The target is a DUF2007 domain-containing protein from Bacteroidota, shown here as a stretch that may be one domain of it, and the binder is a nanobody. Both chains are numbered sequentially from their first residue, not by an antibody scheme.

Target sequence: MENENWVKVFSSNQEYLVEITKSILQDEDIDAVIINKKDSAYLFGECELYVEKENALVALNLISKIESE
Starting nanobody: QVQLVESGGGLVQAGGSLRLACIASGRTSSIIVMAWFRQAPGKEREFVAAILSKSGKTYYGESVKGRFTISRDNAKNTVYLQMNRLKPEDTAVYFCAAAVLQDDSDSGGGFFQFWGQGTQVTVSS

The predicted pose of the binder on its target:
């Protein structure tokens, strides 16, 4: 995955929330990829959700309507 | 505003089944996810199952996967939780929850903003 083309839009230590958020984005035709860092060697990482750069503003706007910053 | 009312709880023997219902009213068109959570005495609230309003995709907590099934009837604004092969450790108050798209407001209440009052499920050995 090329990092310049993908932007993190959501993260949580509760994996089910990331899975649900991914599916909400996919329901709006936004491709998303989960990177689970909770089991990393650095302990207590979070599960992270990435979208392609061109979809980042739309994805962040949708996510903000579900959850405040 | 969304209001959620649970029903179907009760006492059941281990190995038995129960079906919970959650009826949504109010601004139900804004609901994007409905979910079930549970809380046993002295424990933190635990995710049980969720269903997306648009696609109908479902998600389950590991402790209930394969035994519980979440489903919906959009015509009745109702979500169901079918609980099979119940165990004493399933004893809890079960809560229905909804995530909605909010207008301009900040969400201080987390991902799921609306909650029912809960229904008690007791599984005896």
């Amino acid at each position: 995955m090329e990092n310049e083309n993908w932007v993190k839009v959501f993260s949580s230590n509760q994996e089910y929330l990331v899975e649900i958020t991914k599916s909400i984005l996919q329901d709006e035709d936004i491709d998303a990829v989960i990177i689970n860092k909770k089991d990393s060697a650095y302990l207590f990482g979070e599960c992270e959700l990435y979208v392609e750069k061109e979809n980042a503003l739309v994805a962040l706007n949708l996510i903000s309507k579900i959850e405040s910053e | 505003q969304v209001q959620l009312v649970e029903s179907g709880g009760g006492l059941v023997q281990a190995g038995g089944s129960l079906r919970l219902a959650c009826i949504a009213s109010g601004r139900t068109s804004s609901i994007i996810v409905m979910a079930w959570f549970r809380q046993a005495p002295g424990k933190e609230r635990e995710f049980v199952a969720a269903i997306l309003s648009k696609s109908g995709k479902t998600y389950y907590g590991e402790s209930v996967k394969g035994r519980f099934t979440i489903s919906r009837d959009n015509a009745k604004n109702t979500v169901y939780l079918q609980m099979n092969r119940l165990k004493p450790e399933d004893t809890a108050v079960y809560f229905c929850a909804a995530a909605v798209l909010q207008d301009d407001s900040d969400s201080g209440g987390g991902f799921f903003q609306f909650w029912g009052q809960g229904t008690q499920v007791t599984v005896s050995s």

Every structure and every binding effect described here is computed from structure-based predictions; none of it has been measured.

Q: Does Gln102Glu + Phe112Tyr, a pair of swaps in CDR3, favour binding or disfavour it?

A: It disfavours it, and by a wide margin in the predictions. In the starting design, the binder's Gln102 pairs backbone to backbone with the target's Lys65, while Phe112 lightly meets the target's Tyr16, Leu17 and Ile20. The mutant's position on the target is too uncertain to read new contacts from. Glutamate's negative charge ought to suit Lys65, so charge alone doesn't explain the drop, and the two swaps can't be separated. The starting design remains the running best.

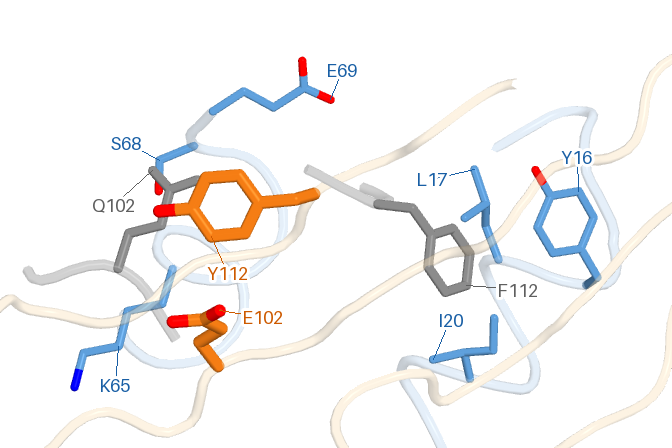
Gln102Glu and Phe112Tyr in the binder, with the old side chains gray, the new ones orange and target residues including Tyr16, Leu17, Ile20 and Lys65 blue. Here and below, any dashes link polar atoms that lie close in one sampled model; the discussion ignores those that don't recur across predictions.

Q: For binding to the target, is the Lys57Ser + Gln102Asp mutant, with one swap in CDR2 and one in CDR3, an upgrade or a downgrade?

A: Neither; it is predicted to be a sideways move. The binder's Lys57 only grazes the target's Ser23 and Gln26, and Ser57 makes no lasting contact at all. Asp102 loses the backbone pairing that Gln102 has with the target's Lys65, and the binder's Tyr59 no longer packs against the target's Ile20. Those losses would suggest weaker binding, so the contacts don't explain why the prediction holds level. Neither swap is carried forward.

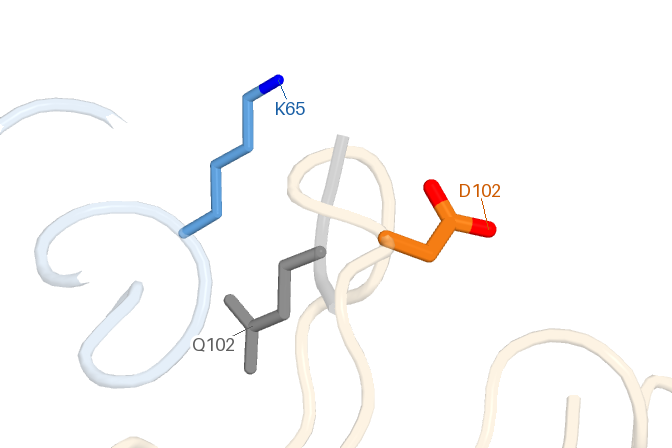
Gln102Asp in the binder, drawn with the target's Lys65.

Q: Does the Ser107Thr + Phe111Leu mutant, changed twice in CDR3, still hold onto the target as well as before?

A: No, it is predicted to hold on less well. In the running best, the backbone of the binder's Ser107 hydrogen-bonds to the target's Ser68, and Phe111 fills a greasy patch made by the target's Leu17, Ile20 and Ile66. The model is unsure how the mutant sits, so its replacement contacts stay unknown. Leucine is still hydrophobic, but it is smaller than phenylalanine and has no aromatic ring, which may leave that patch less well covered. The running best is unchanged.

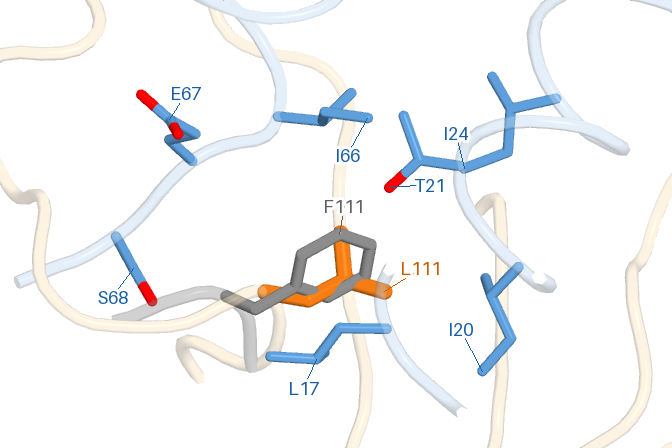
Phe111Leu in the binder, beside the target's Leu17, Ile20, Ile24 and Ile66.

Q: Suppose Asp106Glu + Ser107Tyr + Gly110Ser + Phe112Val were introduced into the binder's CDR3. What would happen to its binding?

A: It would probably weaken a great deal. Before the swaps, the binder's Asp106 lightly touches the target's Ser68, and the backbone of Ser107 hydrogen-bonds to that same serine. Gly110 brushes the target's Ile66, and Phe112 skims Tyr16, Leu17 and Ile20. No dependable pose emerges for the mutant. One plausible reason is size: a bulky tyrosine replaces a small serine at 107, while Phe112 shrinks to valine. With four swaps at once, none can be singled out, and all four are dropped.

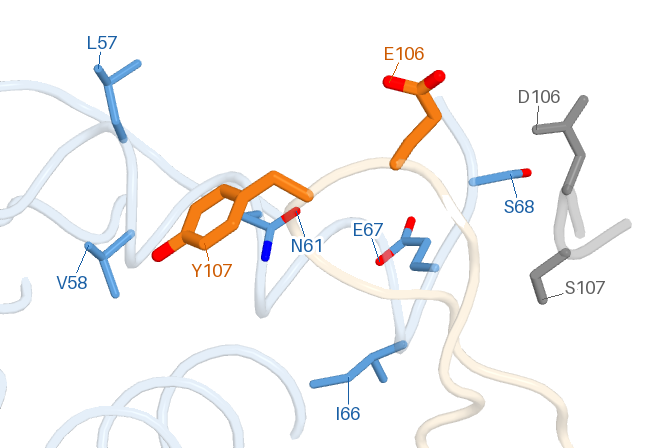
Ser107Tyr and Asp106Glu in the binder, laid onto the running best's pose near the target's Ile66, Glu67 and Ser68.

Q: How is binding affected by Leu52Arg + Lys54Arg + Lys57Arg + Gln102Tyr, three swaps in CDR2 and one in CDR3?

A: Negatively, according to the predictions. The binder's Leu52 normally packs against the target's Ser23 and Ile24. Its Lys54 reaches the target's Asp27, with a hydrogen bond to that residue's backbone, and forms a salt bridge with Glu28. Lys57 makes only slight contact, and Gln102 pairs with Lys65 through the backbone. The mutant's own contacts can't be read with confidence. A charged arginine at 52 is probably a poor match for Ile24, though the bundle leaves that unproven. The running best keeps its original residues.

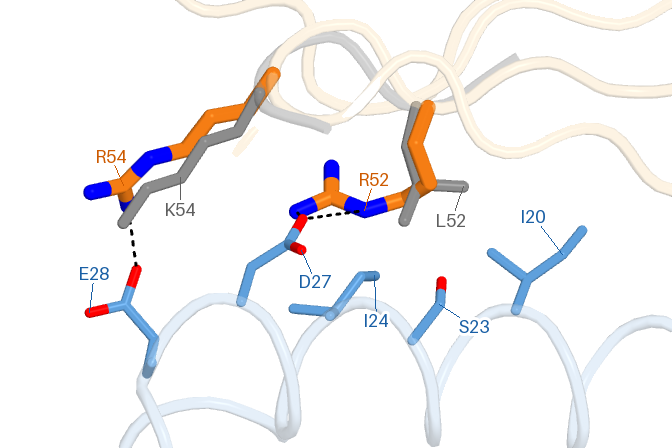
Leu52Arg and Lys54Arg in the binder, with the target's Ser23, Ile24, Asp27 and Glu28.

Q: Does Val33Ile + Ala50Lys + Leu101Ile + Phe111Tyr, spread over all three CDRs, favour binding or disfavour it?

A: It strongly disfavours it, as modelled. In the running best, the binder's Val33 packs on the target's Ile20 and Ile24, and Ala50 sits lightly beside Ile20. Leu101 covers the target's Lys65, and Phe111 rests on Leu17, Ile20 and Ile66. The mutant's placement is unclear. Ala50Lys puts a positive charge next to a hydrophobic isoleucine, which may well be costly, but no swap here is tested by itself. None is kept.

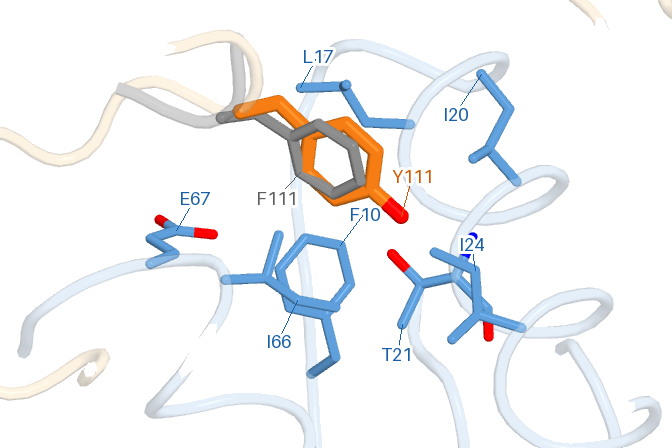
Phe111Tyr in the binder, laid onto the running best's pose among the target's Phe10, Leu17, Ile20, Thr21 and Ile66.

Q: For binding to the target, is the Leu101Phe + Phe112Ile mutant, with both swaps in CDR3, an upgrade or a downgrade?

A: A downgrade, and a large one by prediction. The binder's Leu101 packs on the target's Lys65, while Phe112 makes light contact with the target's Tyr16, Leu17 and Ile20. Both replacements are hydrophobic, so polarity is not the obvious problem. Side-chain size moves in opposite directions, up at 101 and down at 112, and either change could upset the fit. Without a trustworthy pose for the mutant, the cause stays open. The running best still has Leu101 and Phe112.

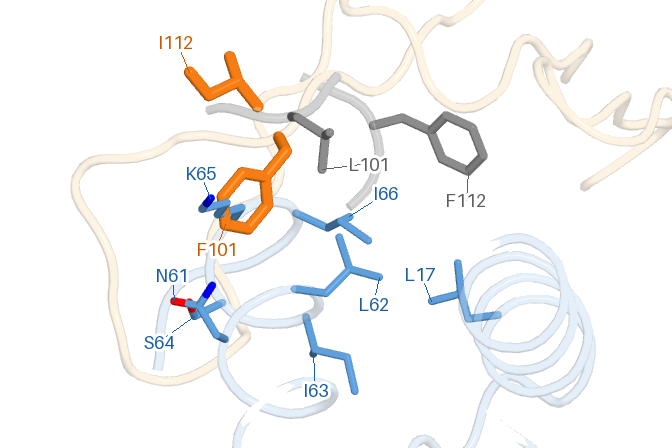
Leu101Phe and Phe112Ile in the binder, laid onto the running best's pose near the target's Leu17, Leu62, Lys65 and Ile66.

Q: Does the Ser105Pro + Phe111Tyr mutant, another CDR3 pair, still hold onto the target as well as before?

A: Yes, and even better, the predictions say. The binder's Ser105 has no lasting contact beforehand; Pro105 pairs through its backbone with the target's Glu69. Tyr111 keeps Phe111's packing on the target's Leu17, Ile20 and Ile66, then adds Phe10 and a hydrogen bond to Thr21. The unchanged Phe112 now packs on Leu17 too. Tyrosine probably suits this spot because it joins an aromatic ring to a polar hydroxyl, though the pair shares the credit. Pro105 and Tyr111 both enter the running best.

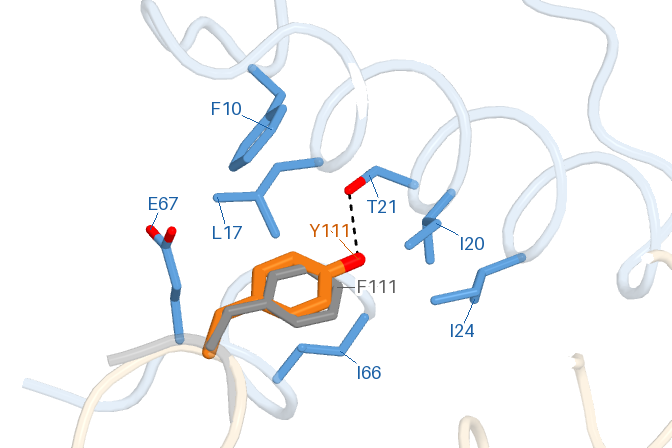
Phe111Tyr in the binder, with the target's Phe10, Leu17, Ile20, Thr21 and Ile66.

Q: Suppose Leu52Gly in CDR2 + Leu101Ile in CDR3 were introduced into the binder. What would happen to its binding?

A: It would likely become much weaker. The binder's Leu52 packs on the target's Ser23 and Ile24, whereas Gly52 has no steady contact there. Ile101 still packs on the target's Lys65, as Leu101 does. The binder's Gln102 and Gln113 gain hydrogen bonds to Ser68, but Tyr59 loses one to the backbone of the target's Glu19. The missing hydrophobic side chain at 52 is the likelier culprit, an inference the pair can't confirm. The running best retains both leucines.

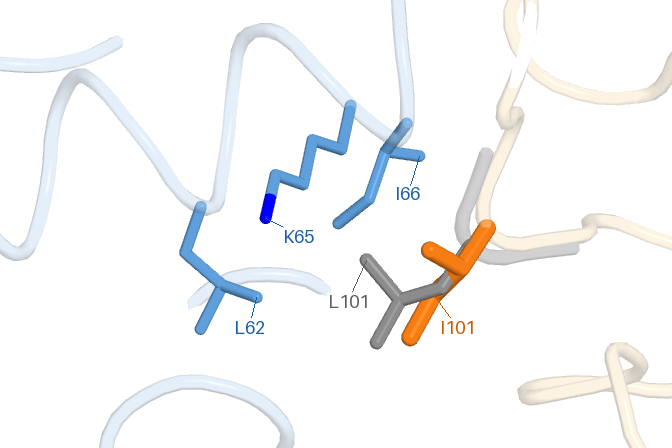
Leu101Ile in the binder, shown with the target's Leu62, Lys65 and Ile66.

Q: How is binding affected by Leu52Met + Ser55Asp + Gly110Ala, two swaps in CDR2 and one in CDR3?

A: Negatively, in the model's view. Met52 does its job, packing on the target's Ser23 and Ile24 as Leu52 does and adding Ile20. Ala110 touches Ile66 as lightly as Gly110. At 55, however, a serine that hydrogen-bonds to the target's Asp27 becomes an aspartate facing it, and the like charges probably repel. Nearby, the binder's Lys54 loses its salt bridge with the target's Glu28. Pro105 gains packing on Ser64, while Val33 and Tyr59 lose contacts. The running best stands as it was.

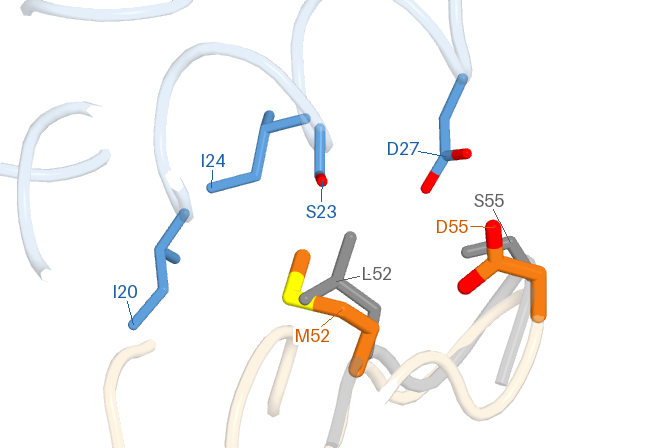
Leu52Met and Ser55Asp in the binder, near the target's Ile20, Ser23, Ile24 and Asp27.

Q: Does Val100Thr + Gln102Asp + Tyr111Phe, all within CDR3, favour binding or disfavour it?

A: It disfavours it, by prediction. Thr100 brushes the target's Lys65 and Ile66 just as Val100 does. Asp102 keeps only a light touch on Lys65 in place of the backbone pairing. Phe111 still packs on the target's Leu17, Ile20 and Ile66 but gives up Phe10 and the hydrogen bond to Thr21. Losing tyrosine's hydroxyl probably hurts, although Gln102Asp is changed alongside it. The binder's Gly108 and Phe112 also lose contacts. The running best goes on with Val100, Gln102 and Tyr111.

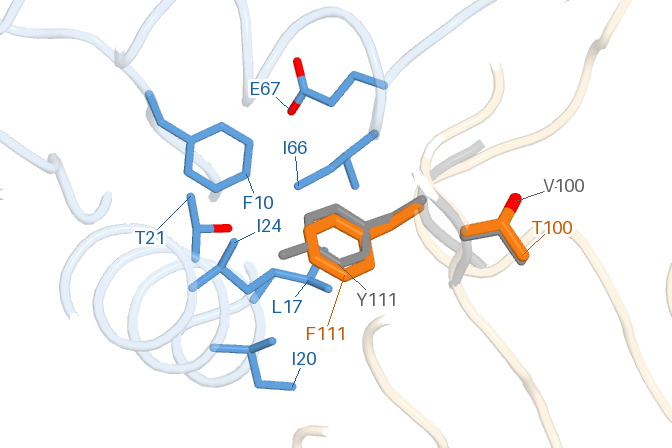
Tyr111Phe and Val100Thr in the binder, with the target's Phe10, Leu17, Ile20, Thr21 and Ile66.

Q: For binding to the target, is the Lys54Gln + Leu101Gly + Tyr111Ile mutant, changed once in CDR2 and twice in CDR3, an upgrade or a downgrade?

A: A steep downgrade, as computed. Three working contacts are disturbed at once: the binder's Lys54 with the target's Asp27 and Glu28, Leu101 with Lys65, and Tyr111 with the hydrophobic patch and Thr21. The mutant's pose is too doubtful to show what replaces them. Neutral glutamine can't form a salt bridge with Glu28, which may be part of the loss, but the share due to each swap is unknown. The running best keeps all three original residues.

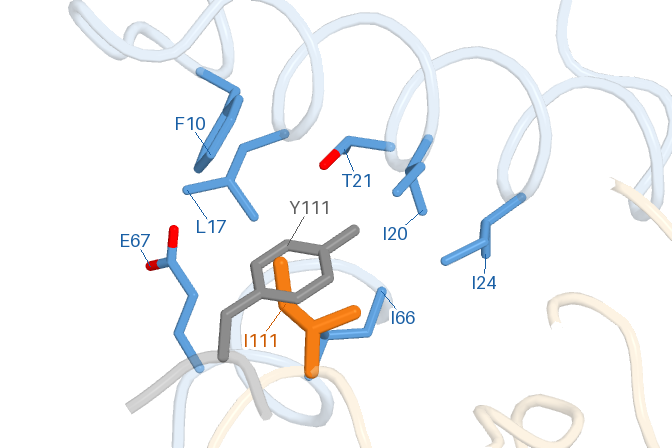
Tyr111Ile in the binder, beside the target's Phe10, Leu17, Ile20, Thr21 and Ile66.

Q: Does the Leu52Val + Val100Thr + Asp106Ser + Gly108His mutant, with one swap in CDR2 and three in CDR3, still hold onto the target as well as before?

A: Yes, and even better, if the predictions hold. The contacts alone don't show why. Val52 touches the target's Ile20, Ser23, Ile24 and Asp27 only lightly, where Leu52 packed more firmly. Thr100 and Ser106 match their predecessors' slight contacts, and His108 merely brushes Ser68, losing Gly108's backbone hydrogen bond. The binder's Ser55 and Tyr59 each lose a hydrogen bond as well. Removing Asp106's negative charge near the target's acidic Glu67 and Glu69 may help. All four swaps join the running best.

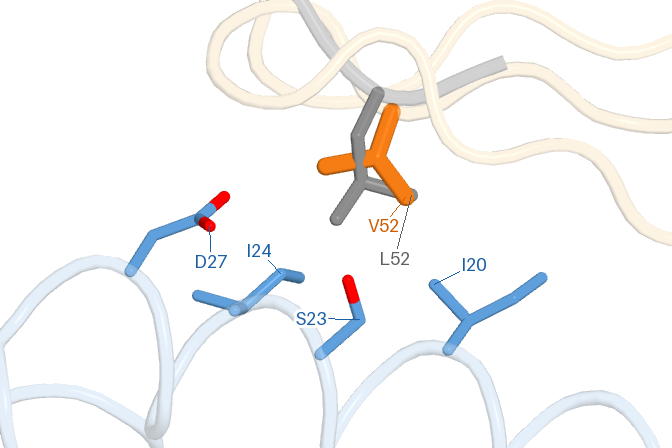
Leu52Val in the binder, with the target's Ile20, Ser23, Ile24 and Asp27.

Q: Suppose Val52Leu in CDR2 + Ser106Tyr + Tyr111Phe in CDR3 were introduced into the binder. What would happen to its binding?

A: It would probably weaken sharply. Leu52 packs on the target's Ser23 and Ile24 again, and the binder's Ser55 regains its hydrogen bond to Asp27, yet neither rescues the prediction. Tyr106 has no stable contact where Ser106 lightly touched Ser68. Phe111 loses the target's Phe10 and the hydrogen bond to Thr21, a likely cost of removing the hydroxyl, though Ser106Tyr could be to blame too. The running best keeps Val52, Ser106 and Tyr111.

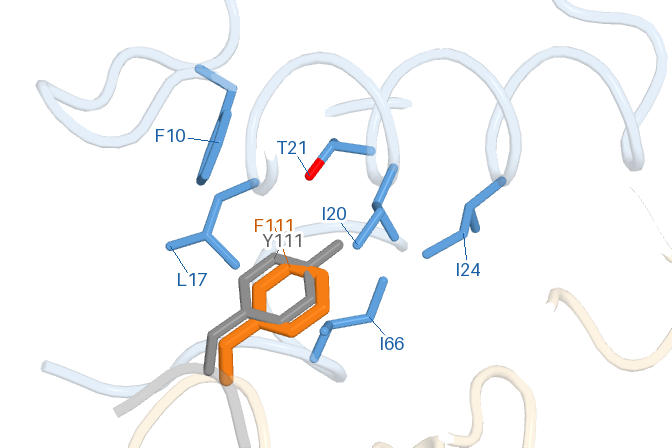
Tyr111Phe in the binder, near the target's Phe10, Leu17, Ile20, Thr21 and Ile66.

Q: How is binding affected by Gln102Thr + Ser106Asp + His108Asp + Tyr111Phe, four swaps in CDR3?

A: Very negatively, on the model's reckoning. Thr102 looks fine: it keeps the backbone pairing with the target's Lys65 and packs on it too. Asp106 loses Ser106's light touch on Ser68, and Asp108 only grazes that residue, as His108 did. Phe111 again gives up Phe10 and the hydrogen bond to Thr21. Two new negative charges close to the target's Glu67 and Glu69 probably work against binding, but they can't be separated from the change at 111. The running best is not altered.

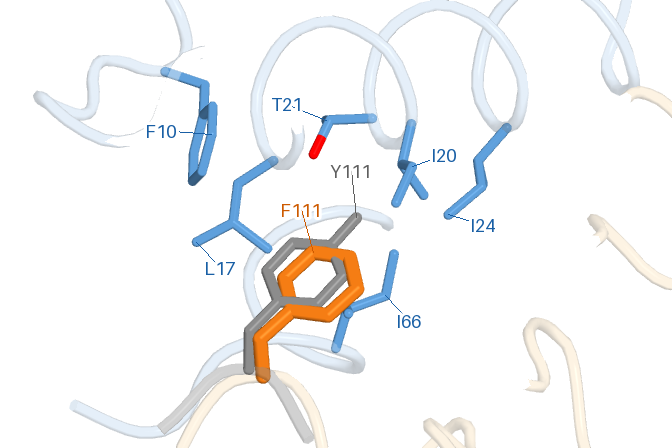
Tyr111Phe in the binder, with the target's Phe10, Leu17, Ile20, Thr21 and Ile66 around it.

Q: Does Ser55Ala + Tyr59Met in CDR2, joined by Tyr111Val in CDR3, favour binding or disfavour it?

A: It disfavours it heavily, the predictions suggest. In the running best, the binder's Ser55 lightly touches the target's Ser23 and Asp27, and Tyr59 packs on Glu19, Ile20 and Ser23. Tyr111 covers the hydrophobic patch and hydrogen-bonds to Thr21. The mutant has no clearly defined pose. Two aromatic side chains that both meet Ile20 disappear together, a reasonable explanation, if not a proven one. Ser55, Tyr59 and Tyr111 stay in the running best.

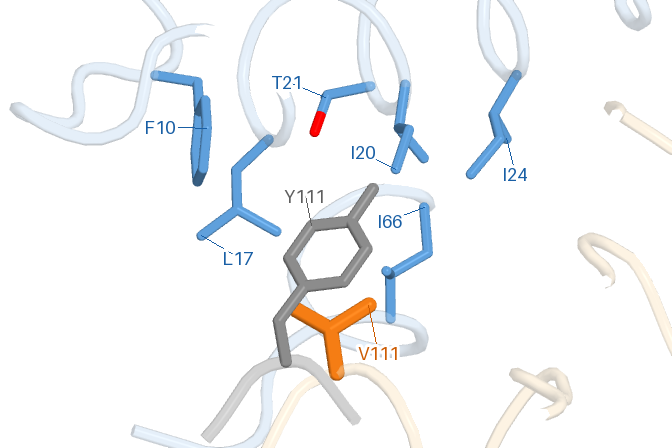
Tyr111Val in the binder, drawn with the target's Phe10, Leu17, Ile20, Thr21 and Ile66.

Q: For binding to the target, is the Lys57Ser + Asp104Gln + Gly109Lys mutant, with one swap in CDR2 and two in CDR3, an upgrade or a downgrade?

A: An upgrade, by prediction. Ser57 touches the target's Ser23 as faintly as Lys57 did. Gln104 gains a light contact with Lys65, where Asp104 had nothing steady. Lys109 gives up Gly109's backbone hydrogen bond to Ser68 but comes near Glu67, Ser68 and Glu69, where its positive charge may be welcome. The binder's Ser106 and His108 also gain backbone pairings, with the target's Ser64 and Ser68 respectively, and Ser106 packs on Glu67. All three swaps are carried into the running best, with the credit shared.

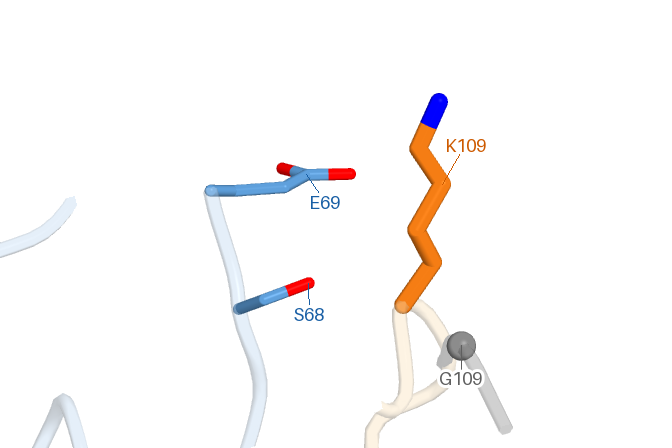
Gly109Lys in the binder, beside the target's Ser68 and Glu69.

This mutant is the best design overall, predicted to bind far better than the start. It carries Leu52Val, Lys57Ser, Val100Thr, Asp104Gln, Ser105Pro, Asp106Ser, Gly108His, Gly109Lys and Phe111Tyr.

Final nanobody: QVQLVESGGGLVQAGGSLRLACIASGRTSSIIVMAWFRQAPGKEREFVAAIVSKSGSTYYGESVKGRFTISRDNAKNTVYLQMNRLKPEDTAVYFCAAATLQDQPSSHKGYFQFWGQGTQVTVSS

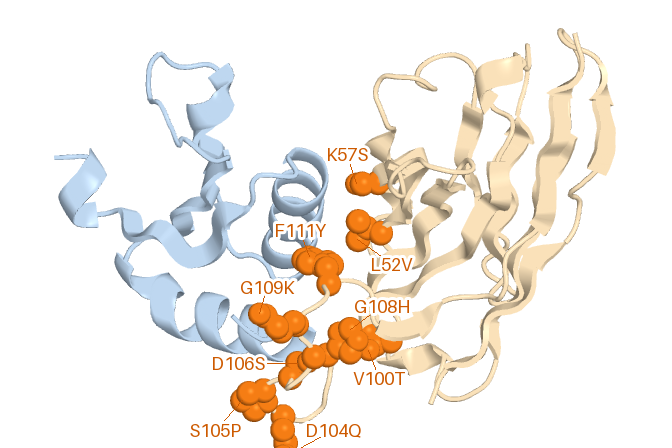
The whole final complex, with the target pale blue, the binder pale orange and the side chains that differ from the start as orange spheres.

What does this target want from a binder? The predictions favor an aromatic side chain with a hydroxyl at binder position 111, set among the target's Phe10, Leu17, Ile20 and Ile66 and bonded to Thr21. Every mutant that replaces Tyr111 with phenylalanine, isoleucine or valine fares worse, though always with other swaps. Tyrosine isn't sufficient either, since it also appears in a failed bundle. Phe112 and Tyr59 look worth keeping, on similarly bundled evidence.

In CDR2, position 52 appears to want a modest hydrophobic side chain: valine sits in the best design, while glycine and arginine appear only in weaker mutants. Lys54 suits the target's acidic Asp27 and Glu28. Even arginine, which keeps the charge, comes in a losing bundle, so lysine is the safer choice. A small polar serine fits at 55, and an aspartate facing Asp27 is best avoided.

In CDR3, Leu101 packs on the target's Leu62 and Lys65, and no replacement tried there appears in an improved mutant. Position 102 pairs with Lys65 through its backbone, so its side chain matters less clearly; aspartate there is neutral in one mutant and part of a loss in another. Around the target's Glu67, Ser68 and Glu69, the predictions favor small, polar or positively charged residues, such as Ser106, His108 and Lys109, over added aspartates or a bulky tyrosine at 106. Because the swaps arrive in groups, these are leanings to test, not settled rules.